# Designing a Nanobody Against a Polar Helical Face

A surface rich in asparagine is a demanding place to bind. Its amides need hydrogen-bonding partners, and it offers little greasy area to bury. The site here, on a four-helix bundle copper-binding protein from the Terrabacteria group, is of this kind: asparagines along the helices, several acids, one lysine and a few nonpolar side chains. A binder must satisfy the polar groups while exploiting the scarce nonpolar ones.

Target sequence: MIESRYQKCIDACNRCAQTCYECMTMCLNEPDVKARKTCINMLMECASICKESAAFMSMDAMHAIDLCRLCAVICEKCAQECMNFKDDHCQNCANECNACANECNAMVR

Starting nanobody sequence: DVQLQESGGGLVQAGGSLRLSCAASGSVSSFKYMGWWRQAPGKEREFVARIMNDGETLLADSVKGRFTISIDSAENTLALQMNRLKPEDTAVYYCFAFGYDNYWGQGTQVTVSS

Here is the predicted structure of the unmutated complex.
Amino acid sequence: MIESRYQKCIDACNRCAQTCYECMTMCLNEPDVKARKTCINMLMECASICKESAAFMSMDAMHAIDLCRLCAVICEKCAQECMNFKDDHCQNCANECNACANECNAMVR
Amino acid sequence: DVQLQESGGGLVQAGGSLRLSCAASGSVSSFKYMGWWRQAPGKEREFVARIMNDGETLLADSVKGRFTISIDSAENTLALQMNRLKPEDTAVYYCFAFGYDNYWGQGTQVTVSS
């Protein structure tokens, strides 16, 4: 069984990854998609790092905490980008990315 | 643990006003940002407004010019002033706060009759 401290961060990373994929897809359908290139790129990065971080923690991998450190940085930047867009999907993604970053930072501490 | 409690919902005629309040178990000024979301029956949760700890606000296009989000330091509450209400504004309104984690209230019903 994975230790209980990992599970909260795993759950946050999985929620964040799903939210980032959904947000990316919805951003691609917005009329102002050209103005969202940076946001979409951050969403792609964030989803990828969150999925891998959840996997590393699930395996109790040697470098899970190192990956969480990078994940927190990426999630914070992704949230900052999403906060600029008033869509439901961007604001929801910002909320989930911010919460995920805090969970990842807690793992590093 | 952070707890959020909404109040001020109710039934109002179209064109009327309501003021929603959200009380937090801690200081509202300690959150990084707070906001309001709403959910009408059979619909997805919808962003309404948010306010950053530096006072910057963002409102959804559907409510811009009619709703105002603010923090009332004296009452230690997040507020949503809703003016010129429309039947389309009928929903359960949820208080949201981000501090260490994401925190949600239980919701308060707003019903706008024609």

Structures and outcomes alike are computed, not measured, so experiments could tell a different story. Residues are numbered sequentially along each chain, so nanobody numbers may differ from standard antibody schemes.

In the starting model, the nanobody's CDR1 residue Y33 packs on the target's M83 and N95 and hydrogen-bonds to N95 and N98. In CDR2, R50 and M52 pack on M83, and L58 packs on K86. In CDR3, F96, F98, Y100 and N102 line the target's N95, N98 and N102. The framework adds W37 and F47 around D88 and Q91, and a salt bridge from D61 to K86. Each variant below is compared with the parent sequence, meaning the best design so far.

## 1. N102T

The nanobody's N102, in CDR3, packs on the target's N95 and hydrogen-bonds to that residue's backbone through its side chain. The mutation replaces its amide with threonine's smaller hydroxyl-bearing side chain.

Predicted affinity for the N102T variant goes down, by a wide margin. The parent sequence stays. The model does not settle on a placement for T102, so no new contacts can be read. Threonine probably cannot replace what the amide does against N95.

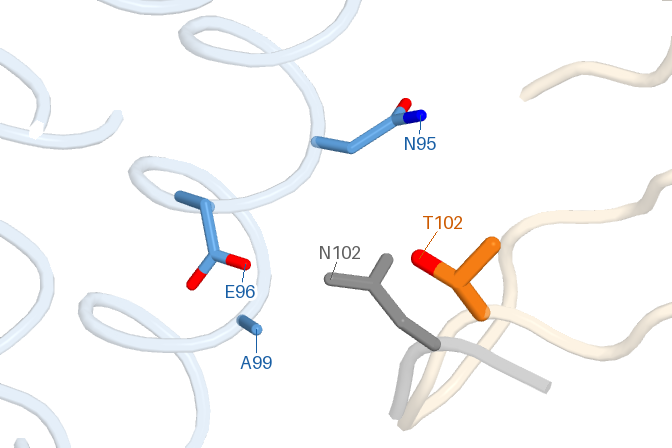
Close-up of N102T near target residues N95, E96 and A99, with the old side chain gray, the new one orange and the target's residues blue. In every panel, a dashed line is a polar contact in that particular model; the discussion ignores those that don't recur across predictions.

## 2. G99V

G99 sits in CDR3, where its backbone hydrogen-bonds to the target's N102. Valine adds a branched, nonpolar side chain to a residue that had none.

The effect of G99V on binding, judged against the running best, is a predicted improvement. V99 enters the parent sequence. Yet the modelled contact with the target's N102 thins to a marginal one, so the contacts do not explain the gain. Valine may help by making the loop less flexible than glycine does.

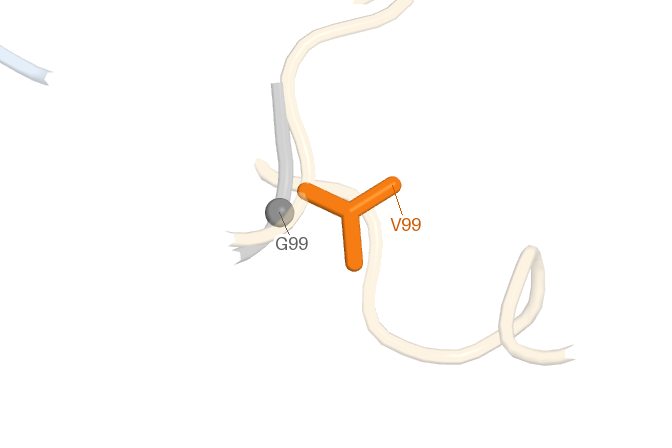
Close-up of G99V, with no target residue close enough to be drawn.

## 3. L58M, L59M

These neighbors lie at the end of CDR2. L58 packs on the target's K86, while L59 only grazes it. Both mutations exchange leucine for methionine, which is also nonpolar but longer and unbranched.

If L58M and L59M are introduced together, the predicted verdict for binding will be improvement. Both methionines are carried forward. M58 now packs on the target's N84 as well as K86, while M59 still only grazes K86. The longer side chain at 58 may account for the wider reach, but the pair was tested together, so neither mutation can claim the gain.

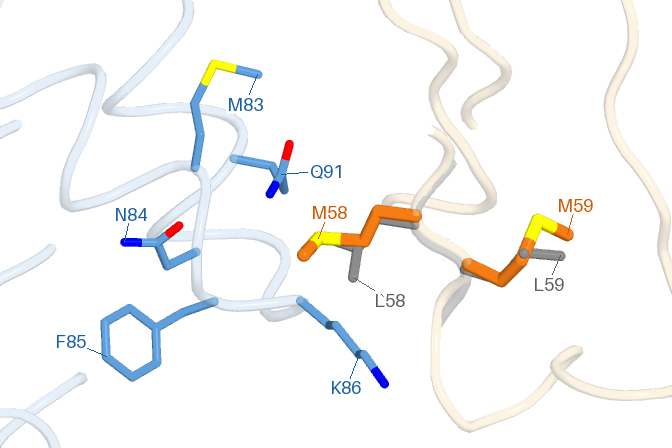
Close-up of L58M and L59M near target residues M83, N84, F85, K86 and Q91.

## 4. Y100D

Y100, in CDR3, makes a backbone hydrogen bond to the target's N102. The mutation swaps a large aromatic side chain for a short, negatively charged one.

In the model, the sequence containing Y100D binds the target far more loosely. The parent sequence keeps Y100. D100 has no dependable placement. The likely cost is the lost ring, perhaps compounded by a new negative charge on a loop already close to the target's acidic E103.

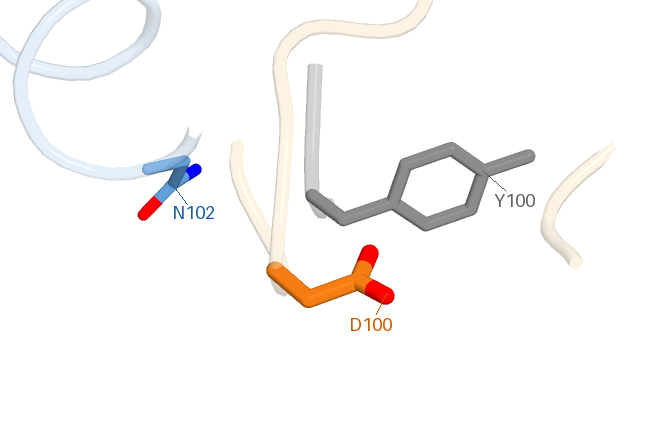
Close-up of Y100D near target residue N102.

## 5. M52E, M59L

M52, in CDR2, packs on the target's M83, a nonpolar contact. M59 lies at the edge of the site, just grazing K86. One mutation brings in a charged glutamate, and the other restores leucine at 59.

mutation: M52E, M59L | predicted binding call: greatly weakened relative to the running best. Neither change is kept, and the modelled pose is too uncertain to show new contacts. A charge facing M83 is a plausible cause, but the variant does not separate the two mutations.

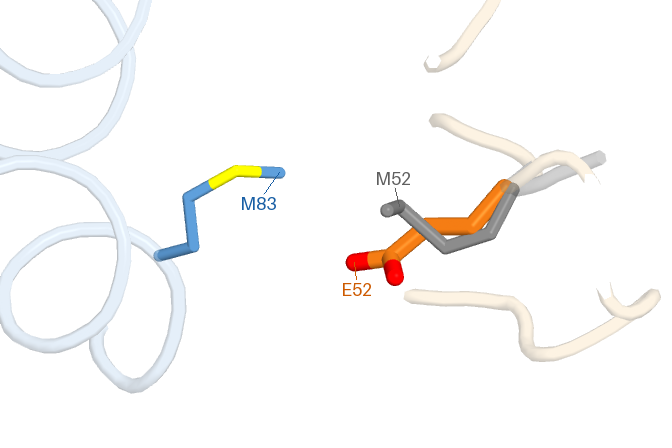
Close-up of M52E near target residue M83, with the variant laid onto the earlier design's pose.

## 6. M59Q

Here position 59 changes alone. M59 has only its marginal contact with the target's K86, and glutamine gives it a polar amide of similar length.

Predicted affinity for the M59Q variant goes down sharply. M59 remains in the parent sequence. Q59 grazes K86 just as before. Elsewhere, M58 gains packing on the target's F85, and the nanobody's E46 comes close to D88, which has the same charge. These small shifts do not obviously explain so large a loss, though a polar side chain may simply suit this position poorly.

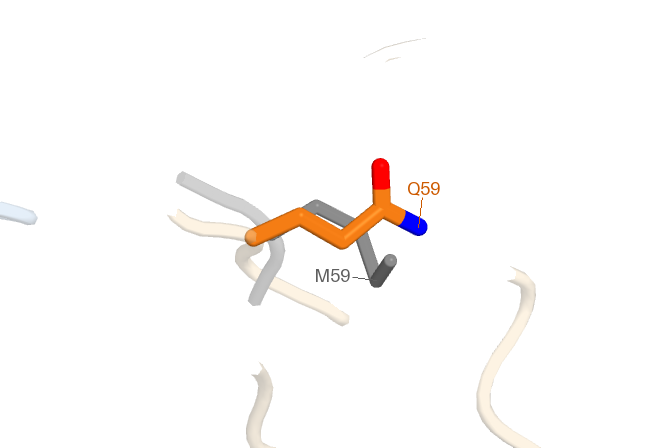
Close-up of M59Q, with no target residue close enough to be drawn.

## 7. D101F

D101, in CDR3, lies near the target's E103, so two negative charges face each other. Phenylalanine removes the charge and adds a bulky ring.

The effect of D101F on binding, judged against the running best, is a large predicted reduction. D101 is retained. F101 finds no reliable position in the model. Relieving the repulsion does not pay here, perhaps because the ring is too bulky for the space.

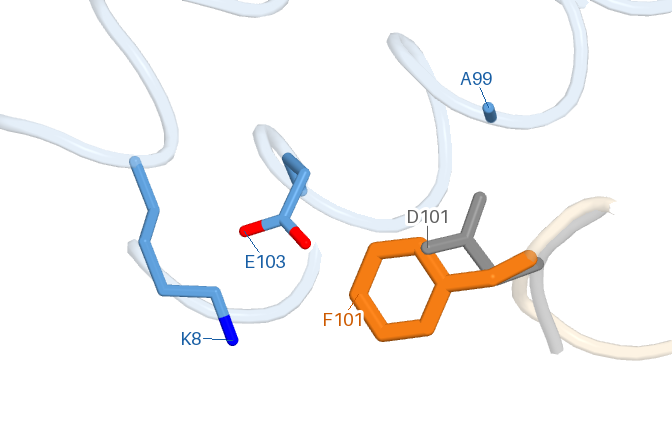
Close-up of D101F near target residues K8, A99 and E103, with the variant laid onto the earlier design's pose.

## 8. F98S, Y100F

F98 packs on the target's N98 and A99, and Y100 keeps its backbone hydrogen bond to N102. Serine removes the ring at 98, while phenylalanine at 100 keeps the ring but drops the hydroxyl.

If F98S and Y100F are introduced, the predicted verdict for binding will be severe impairment. The parent sequence is unchanged. Neither new side chain can be placed with confidence. Losing the nonpolar bulk of F98 may matter, but the pairing leaves each mutation's share unknown.

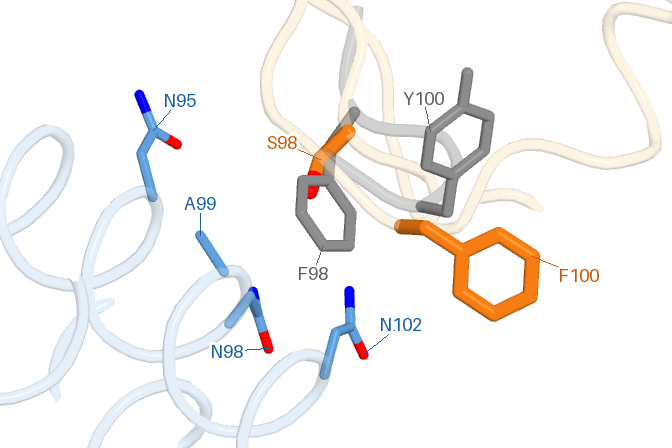
Close-up of F98S and Y100F near target residues N95, N98, A99 and N102.

## 9. F96T

F96 opens this stretch of CDR3 and packs on the target's N95. Threonine is much smaller, and polar.

In the model, the sequence containing F96T binds the target with about unchanged tightness. With no gain, F96 stays in the parent sequence. T96 holds no lasting contact with the target, while the nanobody's K32 gains a hydrogen bond to the target's N98. That new bond may offset the lost packing.

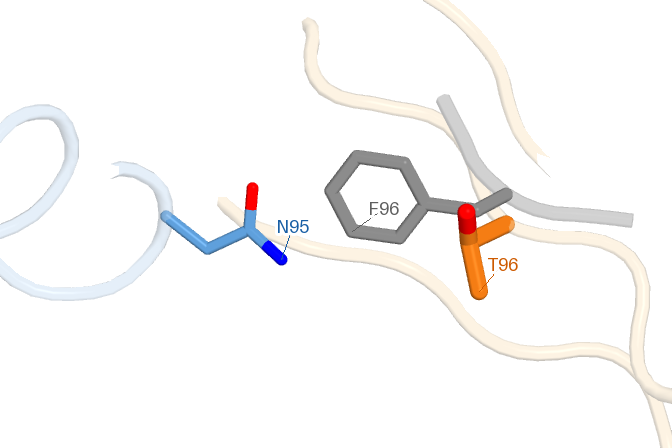
Close-up of F96T near target residue N95.

## 10. V99D

V99, the valine introduced earlier, has only a slight contact with the target's N102. Aspartate replaces its nonpolar side chain with a negative charge.

mutation: V99D | predicted binding call: greatly weakened relative to the running best. V99 is kept. The model gives no trustworthy pose for D99. An added negative charge probably sits badly in a loop that already brings D101 close to the target's E103.

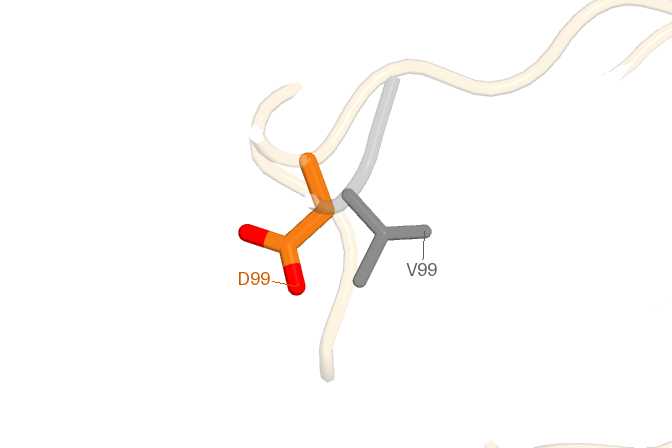
Close-up of V99D laid onto the earlier design's pose, with no target residue close enough to be drawn.

## 11. M59W

Position 59 changes again, this time from methionine, still just grazing the target's K86, to the large aromatic tryptophan.

Predicted affinity for the M59W variant stays about the same. The parent sequence retains M59. W59 makes the same marginal contact with K86. Set beside glutamine's large loss, this suggests that the position accepts different nonpolar shapes more readily than a polar amide.

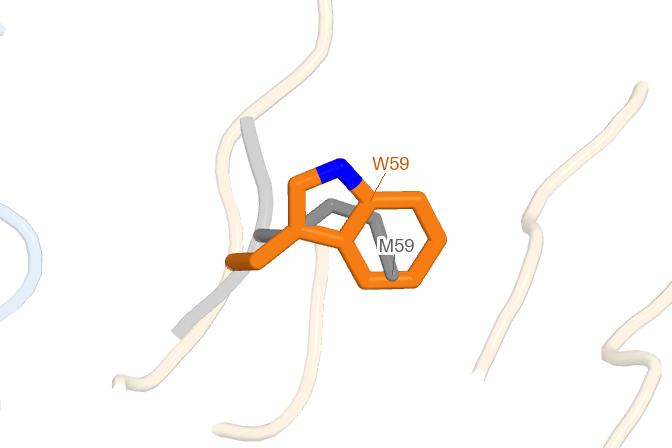
Close-up of M59W, with no target residue close enough to be drawn.

## 12. Y33S, F96Y

Y33, in CDR1, packs on the target's M83 and hydrogen-bonds to N95 and N98. F96 packs on N95. Serine strips the ring from position 33, while tyrosine adds a hydroxyl at 96.

The effect of Y33S with F96Y on binding, judged against the running best, is a large predicted reduction. Both original residues stay. The new contacts are unresolved. Serine is probably too small to do both of Y33's jobs, though F96Y could also contribute.

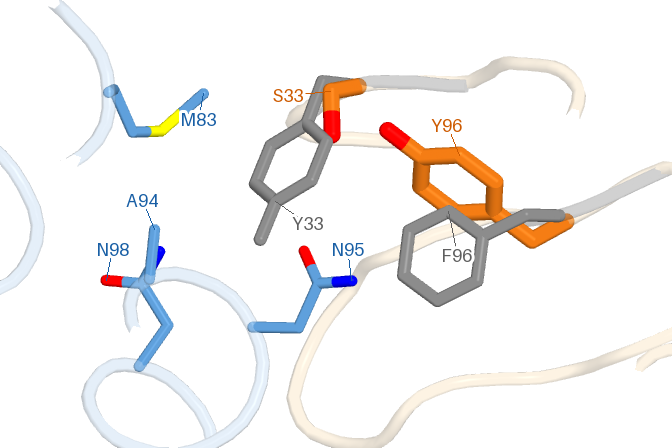
Close-up of Y33S and F96Y near target residues M83, A94, N95 and N98, with the variant laid onto the earlier design's pose.

## 13. M52Q, F98Q

M52 packs on the target's M83, and F98 on N98 and A99. Both mutations put a polar, uncharged glutamine where a nonpolar side chain had been.

If M52Q and F98Q are introduced, the predicted verdict for binding will be severe impairment. The parent sequence keeps M52 and F98. Neither glutamine has a settled pose. Loss of nonpolar packing is the likely theme, but the two positions cannot be told apart here.

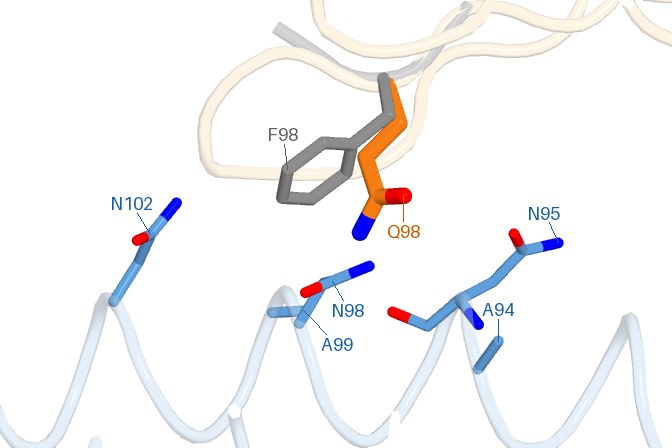
Close-up of F98Q near target residues A94, N95, N98, A99 and N102, with the variant laid onto the earlier design's pose.

## 14. K32R

K32, in CDR1, has no lasting contact with the target in the parent sequence. Arginine preserves the positive charge on a larger side chain.

In the model, the sequence containing K32R binds the target far more loosely. K32 stays. R32 does hydrogen-bond to the target's N98, so the contacts do not explain the loss. One more hydrogen bond is evidently no guarantee of a better prediction.

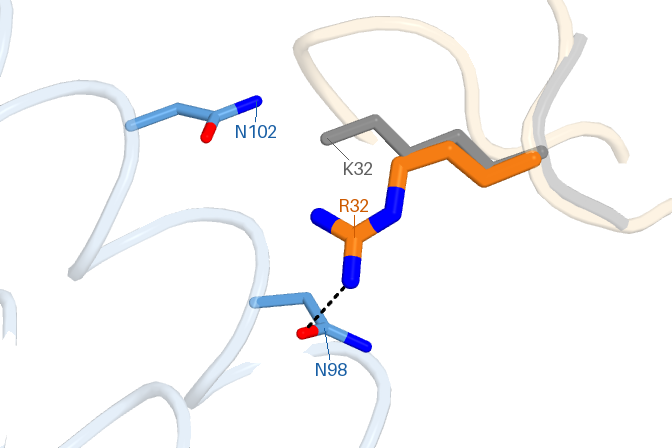
Close-up of K32R near target residues N98 and N102.

## 15. D101Y

D101 still lies close to the like-charged E103 of the target. Tyrosine removes the charge and adds a ring, as phenylalanine did, but also carries a hydroxyl.

mutation: D101Y | predicted binding call: greatly weakened relative to the running best. D101 is kept again. Y101 has no confident placement. Since both aromatic replacements fail in prediction, bulk is a reasonable suspect, although loss of the aspartate itself could also be to blame.

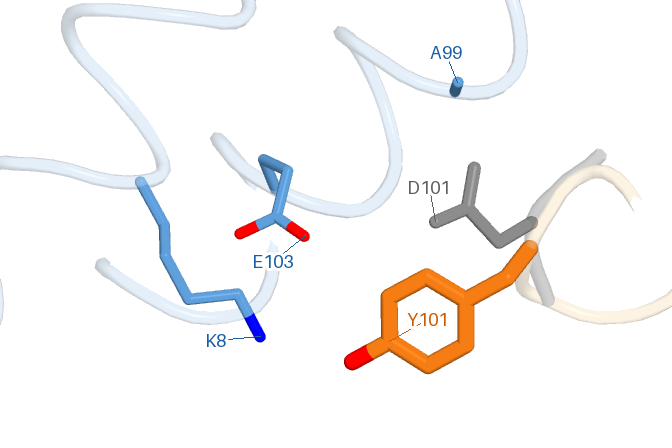
Close-up of D101Y near target residues K8, A99 and E103, with the variant laid onto the earlier design's pose.

## 16. F96H

F96 packs on the target's N95. Histidine keeps an aromatic ring, but a smaller and more polar one.

Predicted affinity for the F96H variant goes up. H96 joins the parent sequence. Its contact with N95 is only slight, weaker than phenylalanine's, so the contacts do not account for the gain. A more polar ring may be better suited to these polar surroundings.

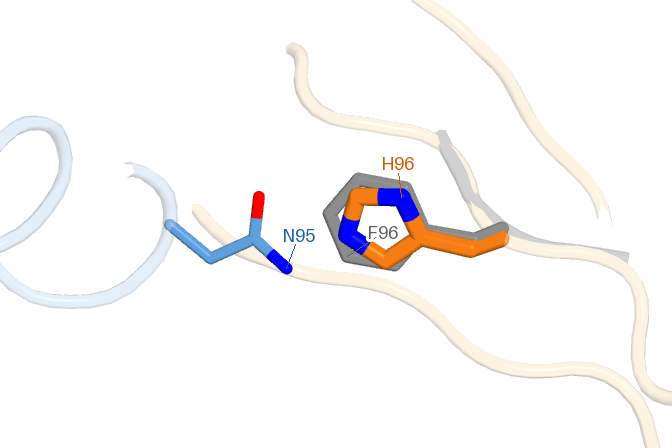
Close-up of F96H near target residue N95.

## 17. Y33I, R50Y

Y33 packs on the target's M83 and hydrogen-bonds to N95 and N98. R50, in CDR2, packs on M83 and hydrogen-bonds to its backbone through the arginine side chain. Isoleucine is nonpolar and lacks a ring, while tyrosine replaces a positive charge with a neutral aromatic.

The effect of Y33I with R50Y on binding, judged against the running best, is a large predicted reduction. Both parent residues remain. The model offers no firm new contacts. Isoleucine cannot hydrogen-bond through its side chain, which may hurt at N95 and N98, but the R50 change is equally open to blame.

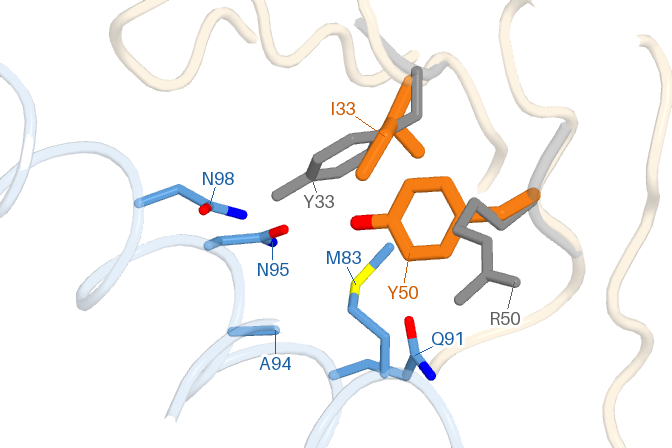
Close-up of Y33I and R50Y near target residues M83, Q91, A94, N95 and N98, with the variant laid onto the earlier design's pose.

## 18. F98Y, N102H

F98 packs on the target's N98 and A99, while the nanobody's N102 packs on N95 and hydrogen-bonds to its backbone. Tyrosine adds only a hydroxyl at 98, and histidine replaces the amide at 102 with a ring.

If F98Y and N102H are introduced, the predicted verdict for binding will be severe impairment. The parent sequence stands. Neither residue is placed reliably. Loss of the amide at 102 is a plausible cause, in line with N102T, but F98Y cannot be cleared.

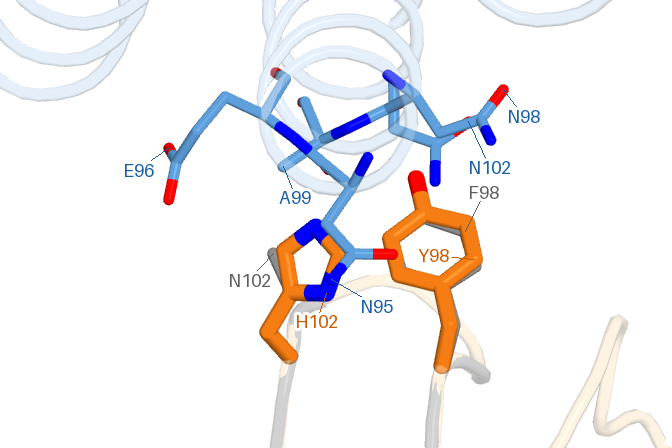
Close-up of F98Y and N102H near target residues N95, E96, N98, A99 and N102, with the variant laid onto the earlier design's pose.

## 19. R50N

R50 now changes alone. It packs on the target's M83 and hydrogen-bonds to its backbone. Asparagine is polar but shorter, and uncharged.

In the model, the sequence containing R50N binds the target far more loosely. R50 is retained. N50 has no dependable pose. The shorter side chain probably cannot maintain arginine's contacts with M83.

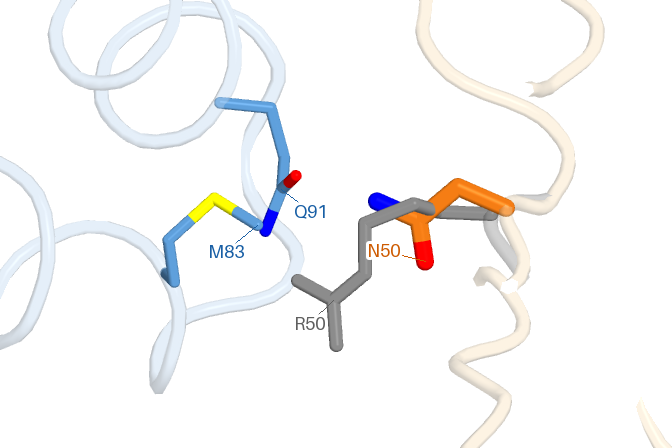
Close-up of R50N near target residues M83 and Q91, with the variant laid onto the earlier design's pose.

## The final design

The best design carries L58M, L59M, F96H and G99V, and is predicted to bind far better than the starting nanobody.

Final nanobody sequence: DVQLQESGGGLVQAGGSLRLSCAASGSVSSFKYMGWWRQAPGKEREFVARIMNDGETMMADSVKGRFTISIDSAENTLALQMNRLKPEDTAVYYCHAFVYDNYWGQGTQVTVSS

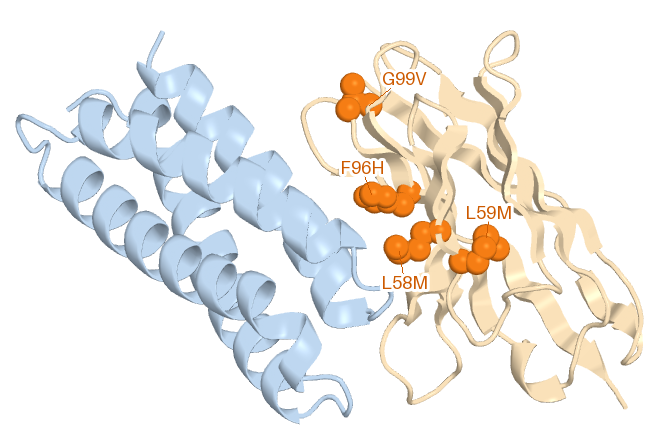
The whole final complex, with the target pale blue, the nanobody pale orange and the side chains that differ from the start shown as orange spheres.

## What this target wants from a binder

The predictions favor a conserved core with adjustments around it. R50 and N102 have the clearest support: replacing either alone is predicted to be very costly. Position 50 favors a long, positively charged side chain against the target's M83, and position 102 an amide against N95. Y100 also appears important. Aspartate fails there, but phenylalanine was tried only alongside F98S.

Y33, M52 and F98 probably matter too, as every variant that changes them scores far worse in prediction. Each was changed only in company, however, so the evidence is indirect. Their contacts favor an aromatic with a hydroxyl at 33, a nonpolar side chain at 52 and a nonpolar ring at 98. W37, F47 and D61 contribute modelled contacts but were never varied.

The predicted gains come from residues with little direct contact, or from a pair. Position 99 favors valine over glycine or aspartate. Methionines at 58 and 59 help as a pair, and 59 tolerates tryptophan but not glutamine. Position 96 is flexible: threonine is neutral and histidine better, while tyrosine's effect is unresolved.

The predictions advise against adding acids to CDR3 at 99 or 100, placing large aromatics at 101, or changing K32 to arginine. They also caution against judging a mutation by its contacts alone, since K32R gains a hydrogen bond and loses ground, while G99V and F96H improve as their visible contacts shrink.